Fitting a helical minibinder to a YhgA-like protein from Pedobacter

This site is part loop and part helix, with greasy side chains lying among polar groups and charges. A binder has to cover the oily patches without burying a hydrogen-bonding group or charge that has no partner. The target was a putative transposase from Pedobacter, a YhgA-like domain-containing protein, and the sequence may represent just one domain.

Target sequence: MSNSPVQACQYDKIIKENMNGAMPDILSGVLGIQAAKAEDLAERIQHTKERIPDQLKKITDDSGETFVLHIEWQLKNDAEMIDRMLEYRAMLRRKYRINIRQYVFFMGQMASTMVDSIEERDLKFSYRLIVLYKIDYKLFLASEKPEQKILAVLGNFNFEAPEVVLRKIIEGIKAKAEGGLAEQRYLNQLRVLVQLRNLETQFNHVMEPASTVFKEERDPYYIKGFKKGAEKERIKASSEFTERLILGTGYTNEVIAVLAGVTIAFVKAKRQAVVKKNRMKK

The starting binder had 87 residues and three helices: GLEDLKKEFREFARQKLAESRRLRKSGIEELKKTDDKEEMNKIFQKYKMALAVLIALVKAIGAEKTAELIREDARAVEDEYEKRMRQ

Here is the predicted structure of the unmutated complex.
Amino acid sequence: MSNSPVQACQYDKIIKENMNGAMPDILSGVLGIQAAKAEDLAERIQHTKERIPDQLKKITDDSGETFVLHIEWQLKNDAEMIDRMLEYRAMLRRKYRINIRQYVFFMGQMASTMVDSIEERDLKFSYRLIVLYKIDYKLFLASEKPEQKILAVLGNFNFEAPEVVLRKIIEGIKAKAEGGLAEQRYLNQLRVLVQLRNLETQFNHVMEPASTVFKEERDPYYIKGFKKGAEKERIKASSEFTERLILGTGYTNEVIAVLAGVTIAFVKAKRQAVVKKNRMKK
Amino acid sequence: GLEDLKKEFREFARQKLAESRRLRKSGIEELKKTDDKEEMNKIFQKYKMALAVLIALVKAIGAEKTAELIREDARAVEDEYEKRMRQ
Repeated sequence: MSNSPVQACQYDKIIKENMNGAMPDILSGVLGIQAAKAEDLAERIQHTKERIPDQLKKITDDSGETFVLHIEWQLKNDAEMIDRMLEYRAMLRRKYRINIRQYVFFMGQMASTMVDSIEERDLKFSYRLIVLYKIDYKLFLASEKPEQKILAVLGNFNFEAPEVVLRKIIEGIKAKAEGGLAEQRYLNQLRVLVQLRNLETQFNHVMEPASTVFKEERDPYYIKGFKKGAEKERIKASSEFTERLILGTGYTNEVIAVLAGVTIAFVKAKRQAVVKKNRMKK
Repeated sequence: GLEDLKKEFREFARQKLAESRRLRKSGIEELKKTDDKEEMNKIFQKYKMALAVLIALVKAIGAEKTAELIREDARAVEDEYEKRMRQ
């Protein structure tokens, strides 16, 4: 007695038709589901999508525990990220049969809106979402490795002026890069990453050859960087404030420069202008 | 003299704090006027930069308490932005 493929299809058809006809009773009586509406969906689930993970590593830690490290890097919010990570989890578990640790590193400037967990009646799943702009940039800057210091540009500046932060990053890279070629590579990488924060203008300002006054020494650098990025109306107000300090105080040019947010050279020039004006008064 | 200048520093810091309060209010209001998340981000980045400038100015005159108050205003704008982005 042989079952031909035609007979097997007929059995499947008969069973399927009988179950469809009994579905209301099955939902309520067997499954305990009180359905207000039931709609048929496609009977075939799409084939497994081919996906290439951004980073996949087998890690053995100091205690000898082995796990798969799965990392995805995201520039933009993706509403489907949670589903993609779940699909990866199923495929990775099936393939490797060991513990899997999943992370998404969000590098975008916009606030992250991605969901990082599912809790459903019969499923609990999560991955770890690392939002770079929430991480204090000083954490990255403290690394001894220039390639990690570069990530500081994607961190939380804590409302510091961007040019001040960029200068610190560039100085850190220069201090730790092994040779001029490596330094140039790291600075080129930084130039790419500043675009993710729309800081290319500020980066170019910091990277320009210093004025002949490298004694930006009366820098707090943030004051000079701030002035370069400031609106012209702020510069005008600073000029007027500088003159008031010159006329009303005995402060040195260095102190006035700090207070007014201008360079020492600017204060010197303004002081000379005030002296000439007072001489011509009589 | 020095007392006149100290009065001007206090007035400068007061003026910058008042500007910070106006920026906080207008930033929150602008964030509420749009549902476009790209526009929300542009608004926030604008106010974040403006508030960072005020912080730098008052720090330059040694008004660290005022700088922290302005930083609180910046955090309030950031909180509203993040709230709106999650909606």

All structures and binding effects here came from computer prediction, not from measurements at the bench. Each candidate was built on the running best and compared with it, and mutations always refer to the binder.

1. F9R/T34S changed Phe9, which lay against target Tyr251 from the binder's first helix, and Thr34, a loop residue with no lasting target contact. I'd call the pair a predicted loser for binding. The candidate could not be placed reliably on the target. Putting a charge where two aromatic rings had met may have been costly, though neither mutation was tested separately.

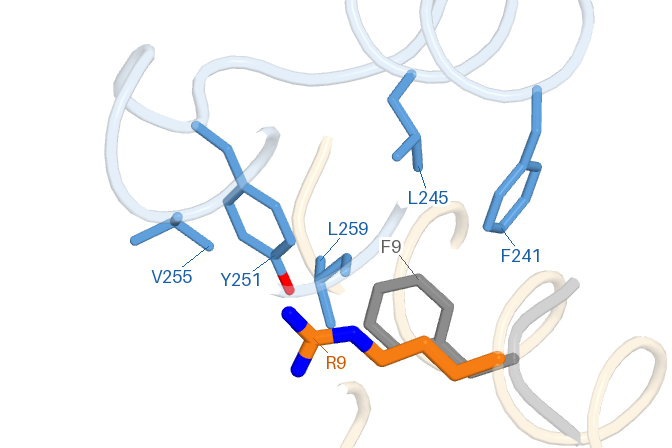
F9R near target Phe241, Tyr251 and Leu259, with the old side chain gray, the new one orange and target residues blue. In every panel, a dashed line is a polar contact in that particular model; the text counts only contacts that most of the models share.

2. F9I/Y81H replaced the same Phe9 along with Tyr81, a third-helix residue that rested on target Ala111 and hydrogen-bonded to its backbone. With both adopted, the target was expected to be held more weakly. No dependable arrangement emerged. Histidine is shorter than tyrosine and might not have reached that backbone, but losing the ring at position 9 could also have contributed.

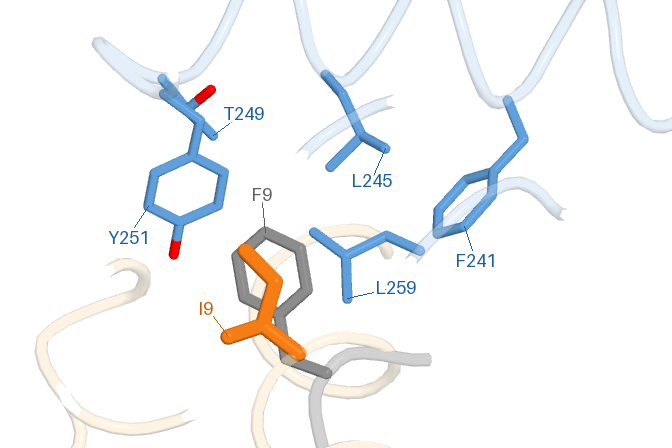
F9I with target Phe241, Leu245, Tyr251 and Leu259.

3. E8L removed the first-helix glutamate that formed a salt bridge with target Arg244. Taken on its own, it appeared to disfavor binding in the model, and the binder's position became uncertain. Leucine cannot pair with a positive charge, so I suspect the starting arrangement relied on that bridge.

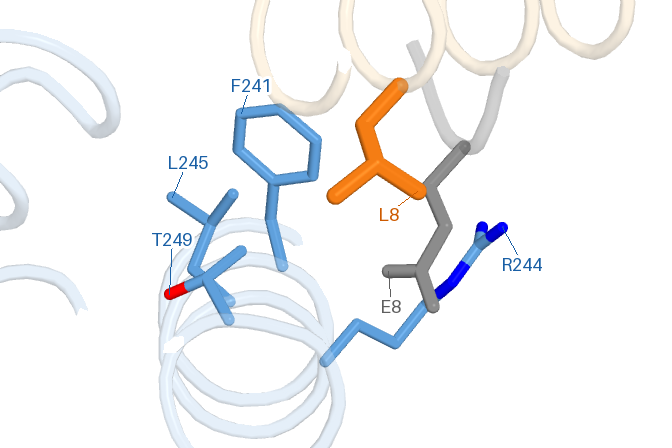
E8L beside target Phe241, Arg244 and Leu245.

4. L2I/N41W/L57F altered Leu2 in the first helix and Leu57 in the second, neither in regular contact with the target. It also replaced second-helix Asn41, which hydrogen-bonded to target Gln109 and leaned on Met110. I'd count this set as a loss for predicted binding. There was no trustworthy complex to inspect. Tryptophan may have been too bulky at 41, but the three effects could not be separated.

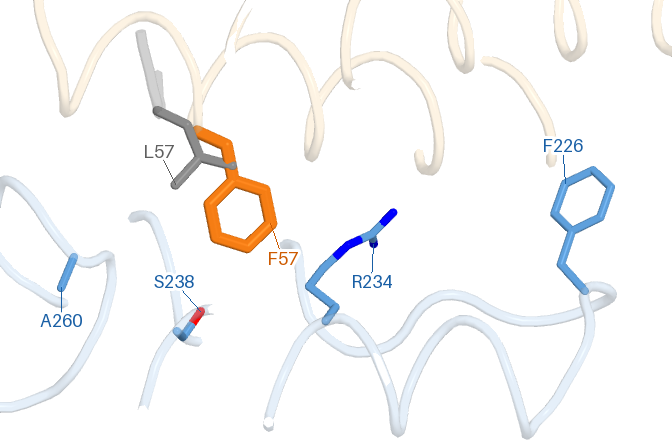
L57F with target Phe226, Arg234 and Ser238.

5. L57F/I61V/A74D changed Leu57 and Ile61, both without consistent target contacts, and third-helix Ala74, which sat against target Phe159. Had these been adopted, the computed hold on the target would have been weaker. The prediction settled on no clear placement. Aspartate is my main suspect, since pressing a carboxylate against a phenyl ring strips away its water and offers no partner in return.

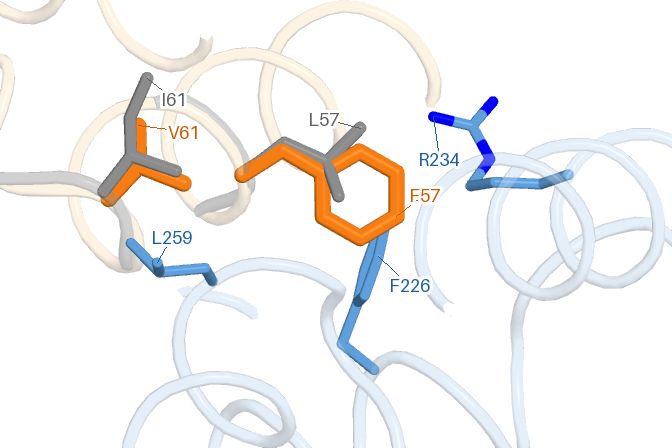
L57F and I61V with target Phe226, Arg234 and Leu259.

6. Y81W changed only the binder tyrosine that touched and hydrogen-bonded to target Ala111. By itself, it appeared to hurt predicted binding, and the complex was left poorly defined. Tryptophan is aromatic too, but it is wider and carries its hydrogen-bond donor elsewhere. The target's loop probably suited the particular shape and hydroxyl of tyrosine.

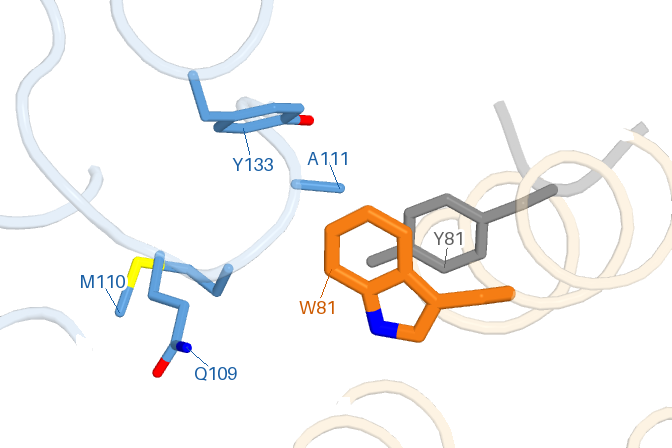
Y81W beside target Gln109, Met110, Ala111 and Tyr133.

7. V53A trimmed a second-helix valine that lay against target Arg234. I'd call V53A a predicted winner for binding, and it became the running best. The binder shifted, and Ala53 had no persistent target contact. The contacts alone did not explain the gain, though alanine favors helices more than valine does and may have left room for a better fit.

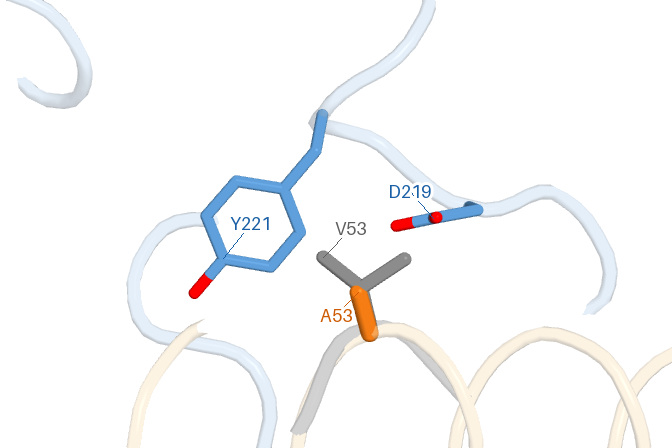
V53A with target Asp219 and Tyr221.

8. Q45A/A56S/Y81W replaced second-helix Gln45, which touched and hydrogen-bonded to target Gln109, and Ala56, which grazed target Ala161. It also changed Tyr81, still bonded to the backbone of target Ala111. With this trio in place, the target was predicted to be held far more weakly. No credible binding geometry remained. Two hydrogen-bonding residues had been replaced at once, and Y81W had already fared poorly alone, so the other mutations' shares were unclear.

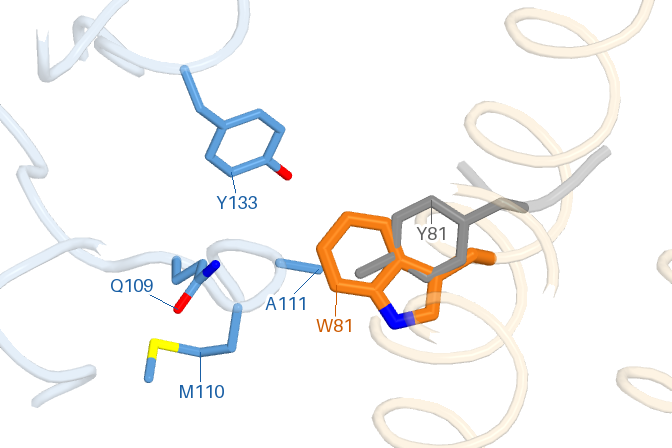
Y81W with target Gln109, Met110, Ala111 and Tyr133.

9. A56K put a long, charged side chain on the second helix, where alanine had only brushed target Ala161. On its own, it appeared to disfavor binding strongly in the prediction. The binder no longer had a well-defined place. A light contact need not mean spare room, and lysine may have crowded the interface or buried its charge.

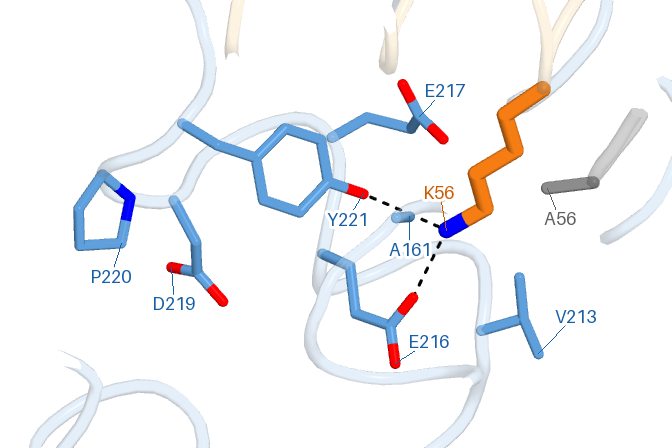
A56K with target Ala161, Glu216, Glu217 and Asp219.

10. F9Y/R75Y changed Phe9, by now resting on target Leu259, and third-helix Arg75, which lay along target Phe159. I'd rate the pair a winner for modelled binding, and both were carried forward. The binder moved again, leaving Tyr9 without a regular partner while Tyr75 met target Phe159. Ring-to-ring packing at 75 was a plausible cause, but neither mutation was isolated.

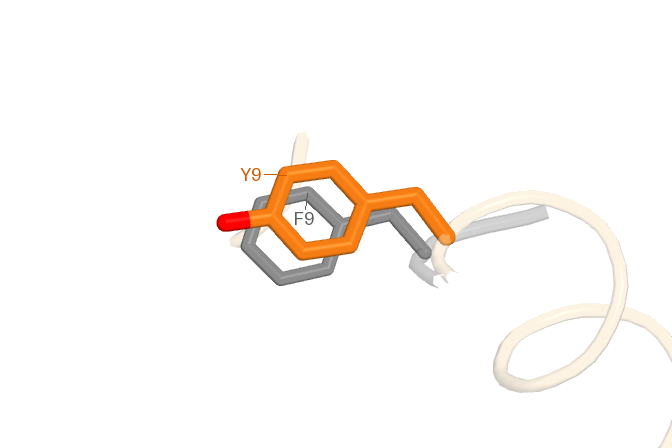
F9Y, with no target residue close enough to be drawn.

11. Q45P/Y75F replaced Gln45, still touching and hydrogen-bonded to target Gln109, and took the hydroxyl off Tyr75, next to target Phe159. Adopting both was expected to loosen the hold on the target greatly. The model found no convincing placement. Proline lacks the backbone NH that a helix needs and probably distorted the second helix, so this said little about the hydroxyl's value.

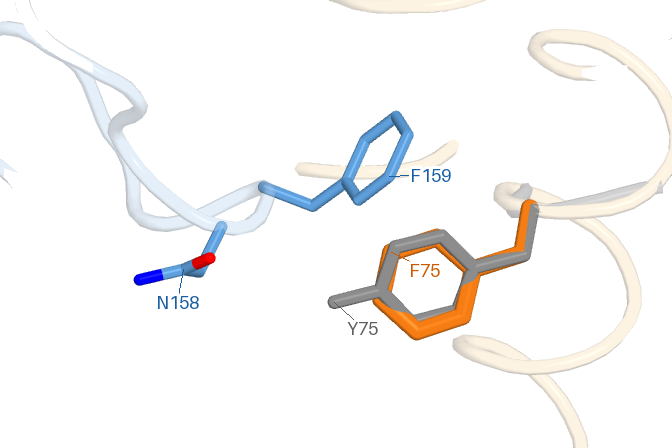
Y75F beside target Asn158 and Phe159.

12. A50L/A52I/L57F enlarged three second-helix residues, of which only Ala52 had a stable target contact, with Phe159. Taken together, they appeared to favor binding in the model, and all three joined the running best. The binder took up a different orientation. Leu50 met target Glu254 and Val255, Ile52 covered target Phe159 and Ala161, and Phe57 reached target Phe241 and Leu259. Broader hydrophobic coverage probably helped. L57F had also been in two losing candidates, which showed how little a combination says about one member.

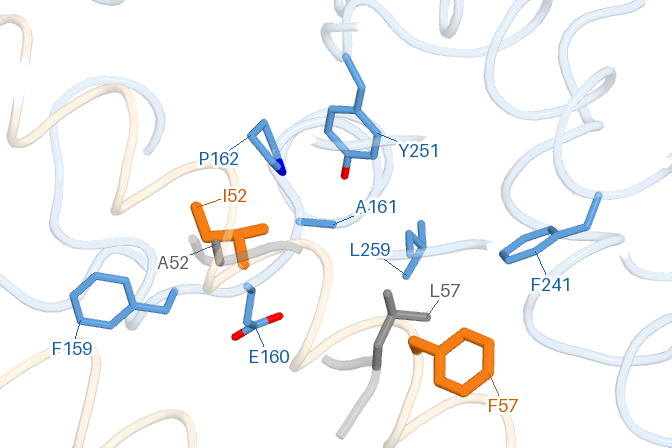
A52I and L57F with target Phe159, Ala161, Phe241 and Leu259.

13. F57L restored leucine in place of the ring that contacted target Phe241 and Leu259. I'd call F57L about neutral for predicted binding, and the running best kept Phe57. Leu57 had no sustained target contact, and as the binder shifted, its Leu50 left target Glu254. The ring's contacts were apparently dispensable, suggesting that the previous gain owed more to positions 50 or 52.

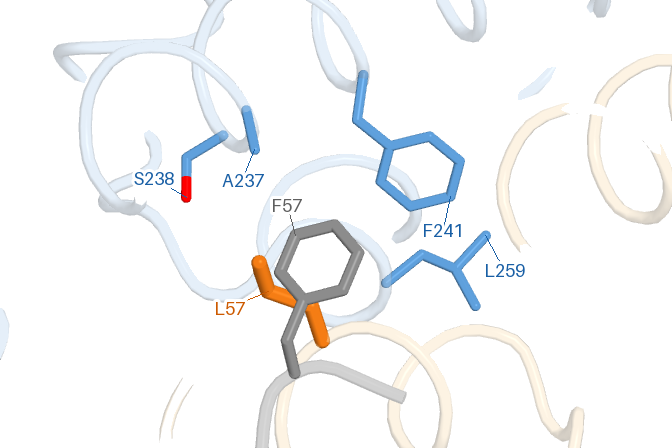
F57L with target Ala237, Phe241 and Leu259.

14. N41F replaced an asparagine that now only leaned on target Met110, its earlier hydrogen bond gone. With N41F adopted, the target was predicted to be held more tightly, and the mutation stayed. Phe41 lay against target Gln109 and Met110, and methionine's flexible, greasy side chain likely suited the ring. The binder's position adjusted, bringing Ile52 onto target Pro162 and letting Glu82 hydrogen-bond to target Tyr133. Meanwhile, binder Gln45, Leu50 and Met85 lost their packing with target Gln109, Glu254 and Thr113, respectively. The earlier tryptophan at 41 had come with other mutations on a different background, so it set no firm size limit.

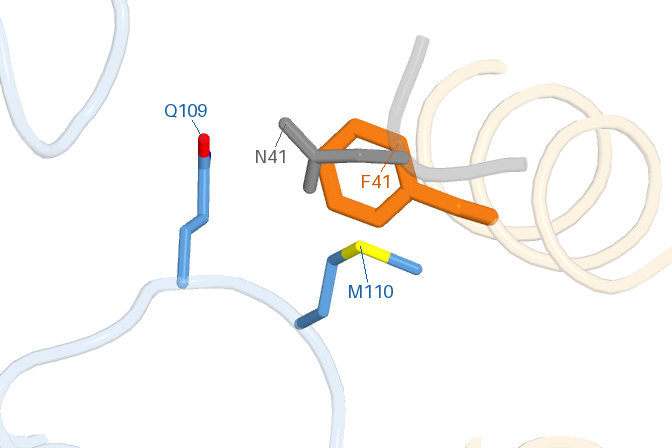
N41F beside target Gln109 and Met110.

15. I52A/F57E shrank Ile52, which spanned target Phe159, Ala161 and Pro162, and put a charge in place of Phe57, now just skimming target Arg244, Leu245 and Thr249. As a pair, they appeared to disfavor computed binding and were dropped. In the shifted complex, Ala52 retained only target Phe159, and Glu57 found no lasting partner. Reduced coverage at 52 seemed a likely cause, although tolerance of leucine at 57 did not guarantee tolerance of a charge.

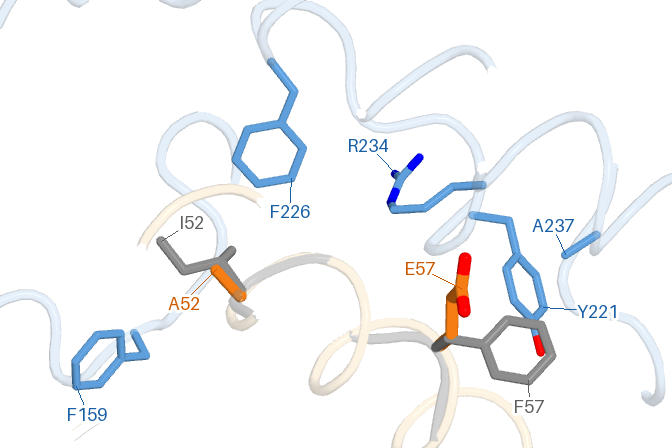
I52A and F57E with target Phe159, Tyr221, Phe226 and Arg234.

16. L51Y/M85F changed second-helix Leu51, which had no regular target contact, and third-helix Met85, which rested on target Met110 and Ala111. I'd call this pair a predicted winner, and both were kept. Tyr51 made glancing contact with target Phe159, while Phe85 covered target Met110, Ala111 and Thr113. The binder resettled so that its Ile55 met target Phe159 and its Glu82 lay against target Tyr133, while its Glu78 left Phe159. A flat ring may have covered the loop better than methionine, but the credit could not be divided.

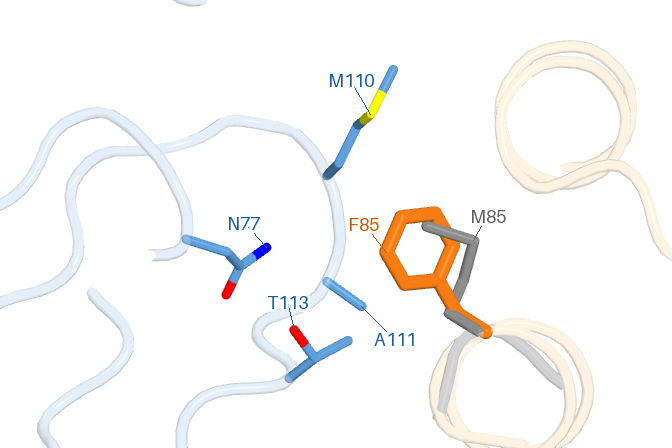
M85F with target Asn77, Met110, Ala111 and Thr113.

That last candidate was the best overall, carrying F9Y/N41F/A50L/L51Y/A52I/V53A/L57F/R75Y/M85F. Its predicted binding was far better than the starting design's, and its interface was modelled with confidence.

Final sequence: GLEDLKKEYREFARQKLAESRRLRKSGIEELKKTDDKEEMFKIFQKYKMLYIALIAFVKAIGAEKTAELIREDAYAVEDEYEKRFRQ

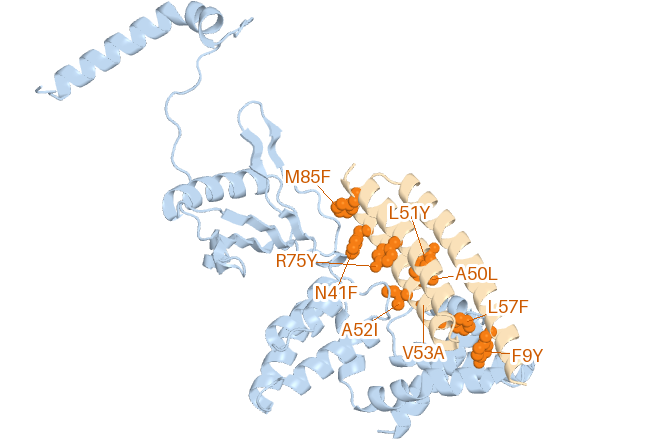
The final complex, with the target pale blue, the binder pale orange and side chains that differ from the start shown as orange spheres.

Overall, the predictions favored surrounding target Phe159 with nonpolar surface, supplied by binder Phe44, Ile52, Ile55, Ala74, Tyr75 and presumably the hydrocarbon stretch of Lys48. They also favored aromatic residues along the target loop from Gln109 to Thr113: Phe41, Phe85 and a tyrosine at 81 to bond with the Ala111 backbone. Against the target's helices, small Ala53 met Leu259, Phe12 met Arg234, and Phe57 met Phe241 and Leu259, although leucine had served about as well at 57 when tested.

Polar partners completed the modelled interface, though their individual worth went untested. Binder Tyr75 hydrogen-bonded to target Asn156 and Asn158, and Glu82 paired with target Tyr133 and Lys134. Binder Lys16, Arg71 and Arg86 reached the target backbone at Leu259, Asn158 and Ser112, respectively.

The predictions argued most directly against tryptophan at 81, lysine at 56 and, in the starting arrangement, leucine at 8. With less certainty, since these came in combinations, they discouraged proline at 45, acidic residues at 57 or 74, and shrinking Ile52. What they favored was close hydrophobic packing over the target's loops, with intact binder helices and hydrogen-bonding partners for the exposed backbone.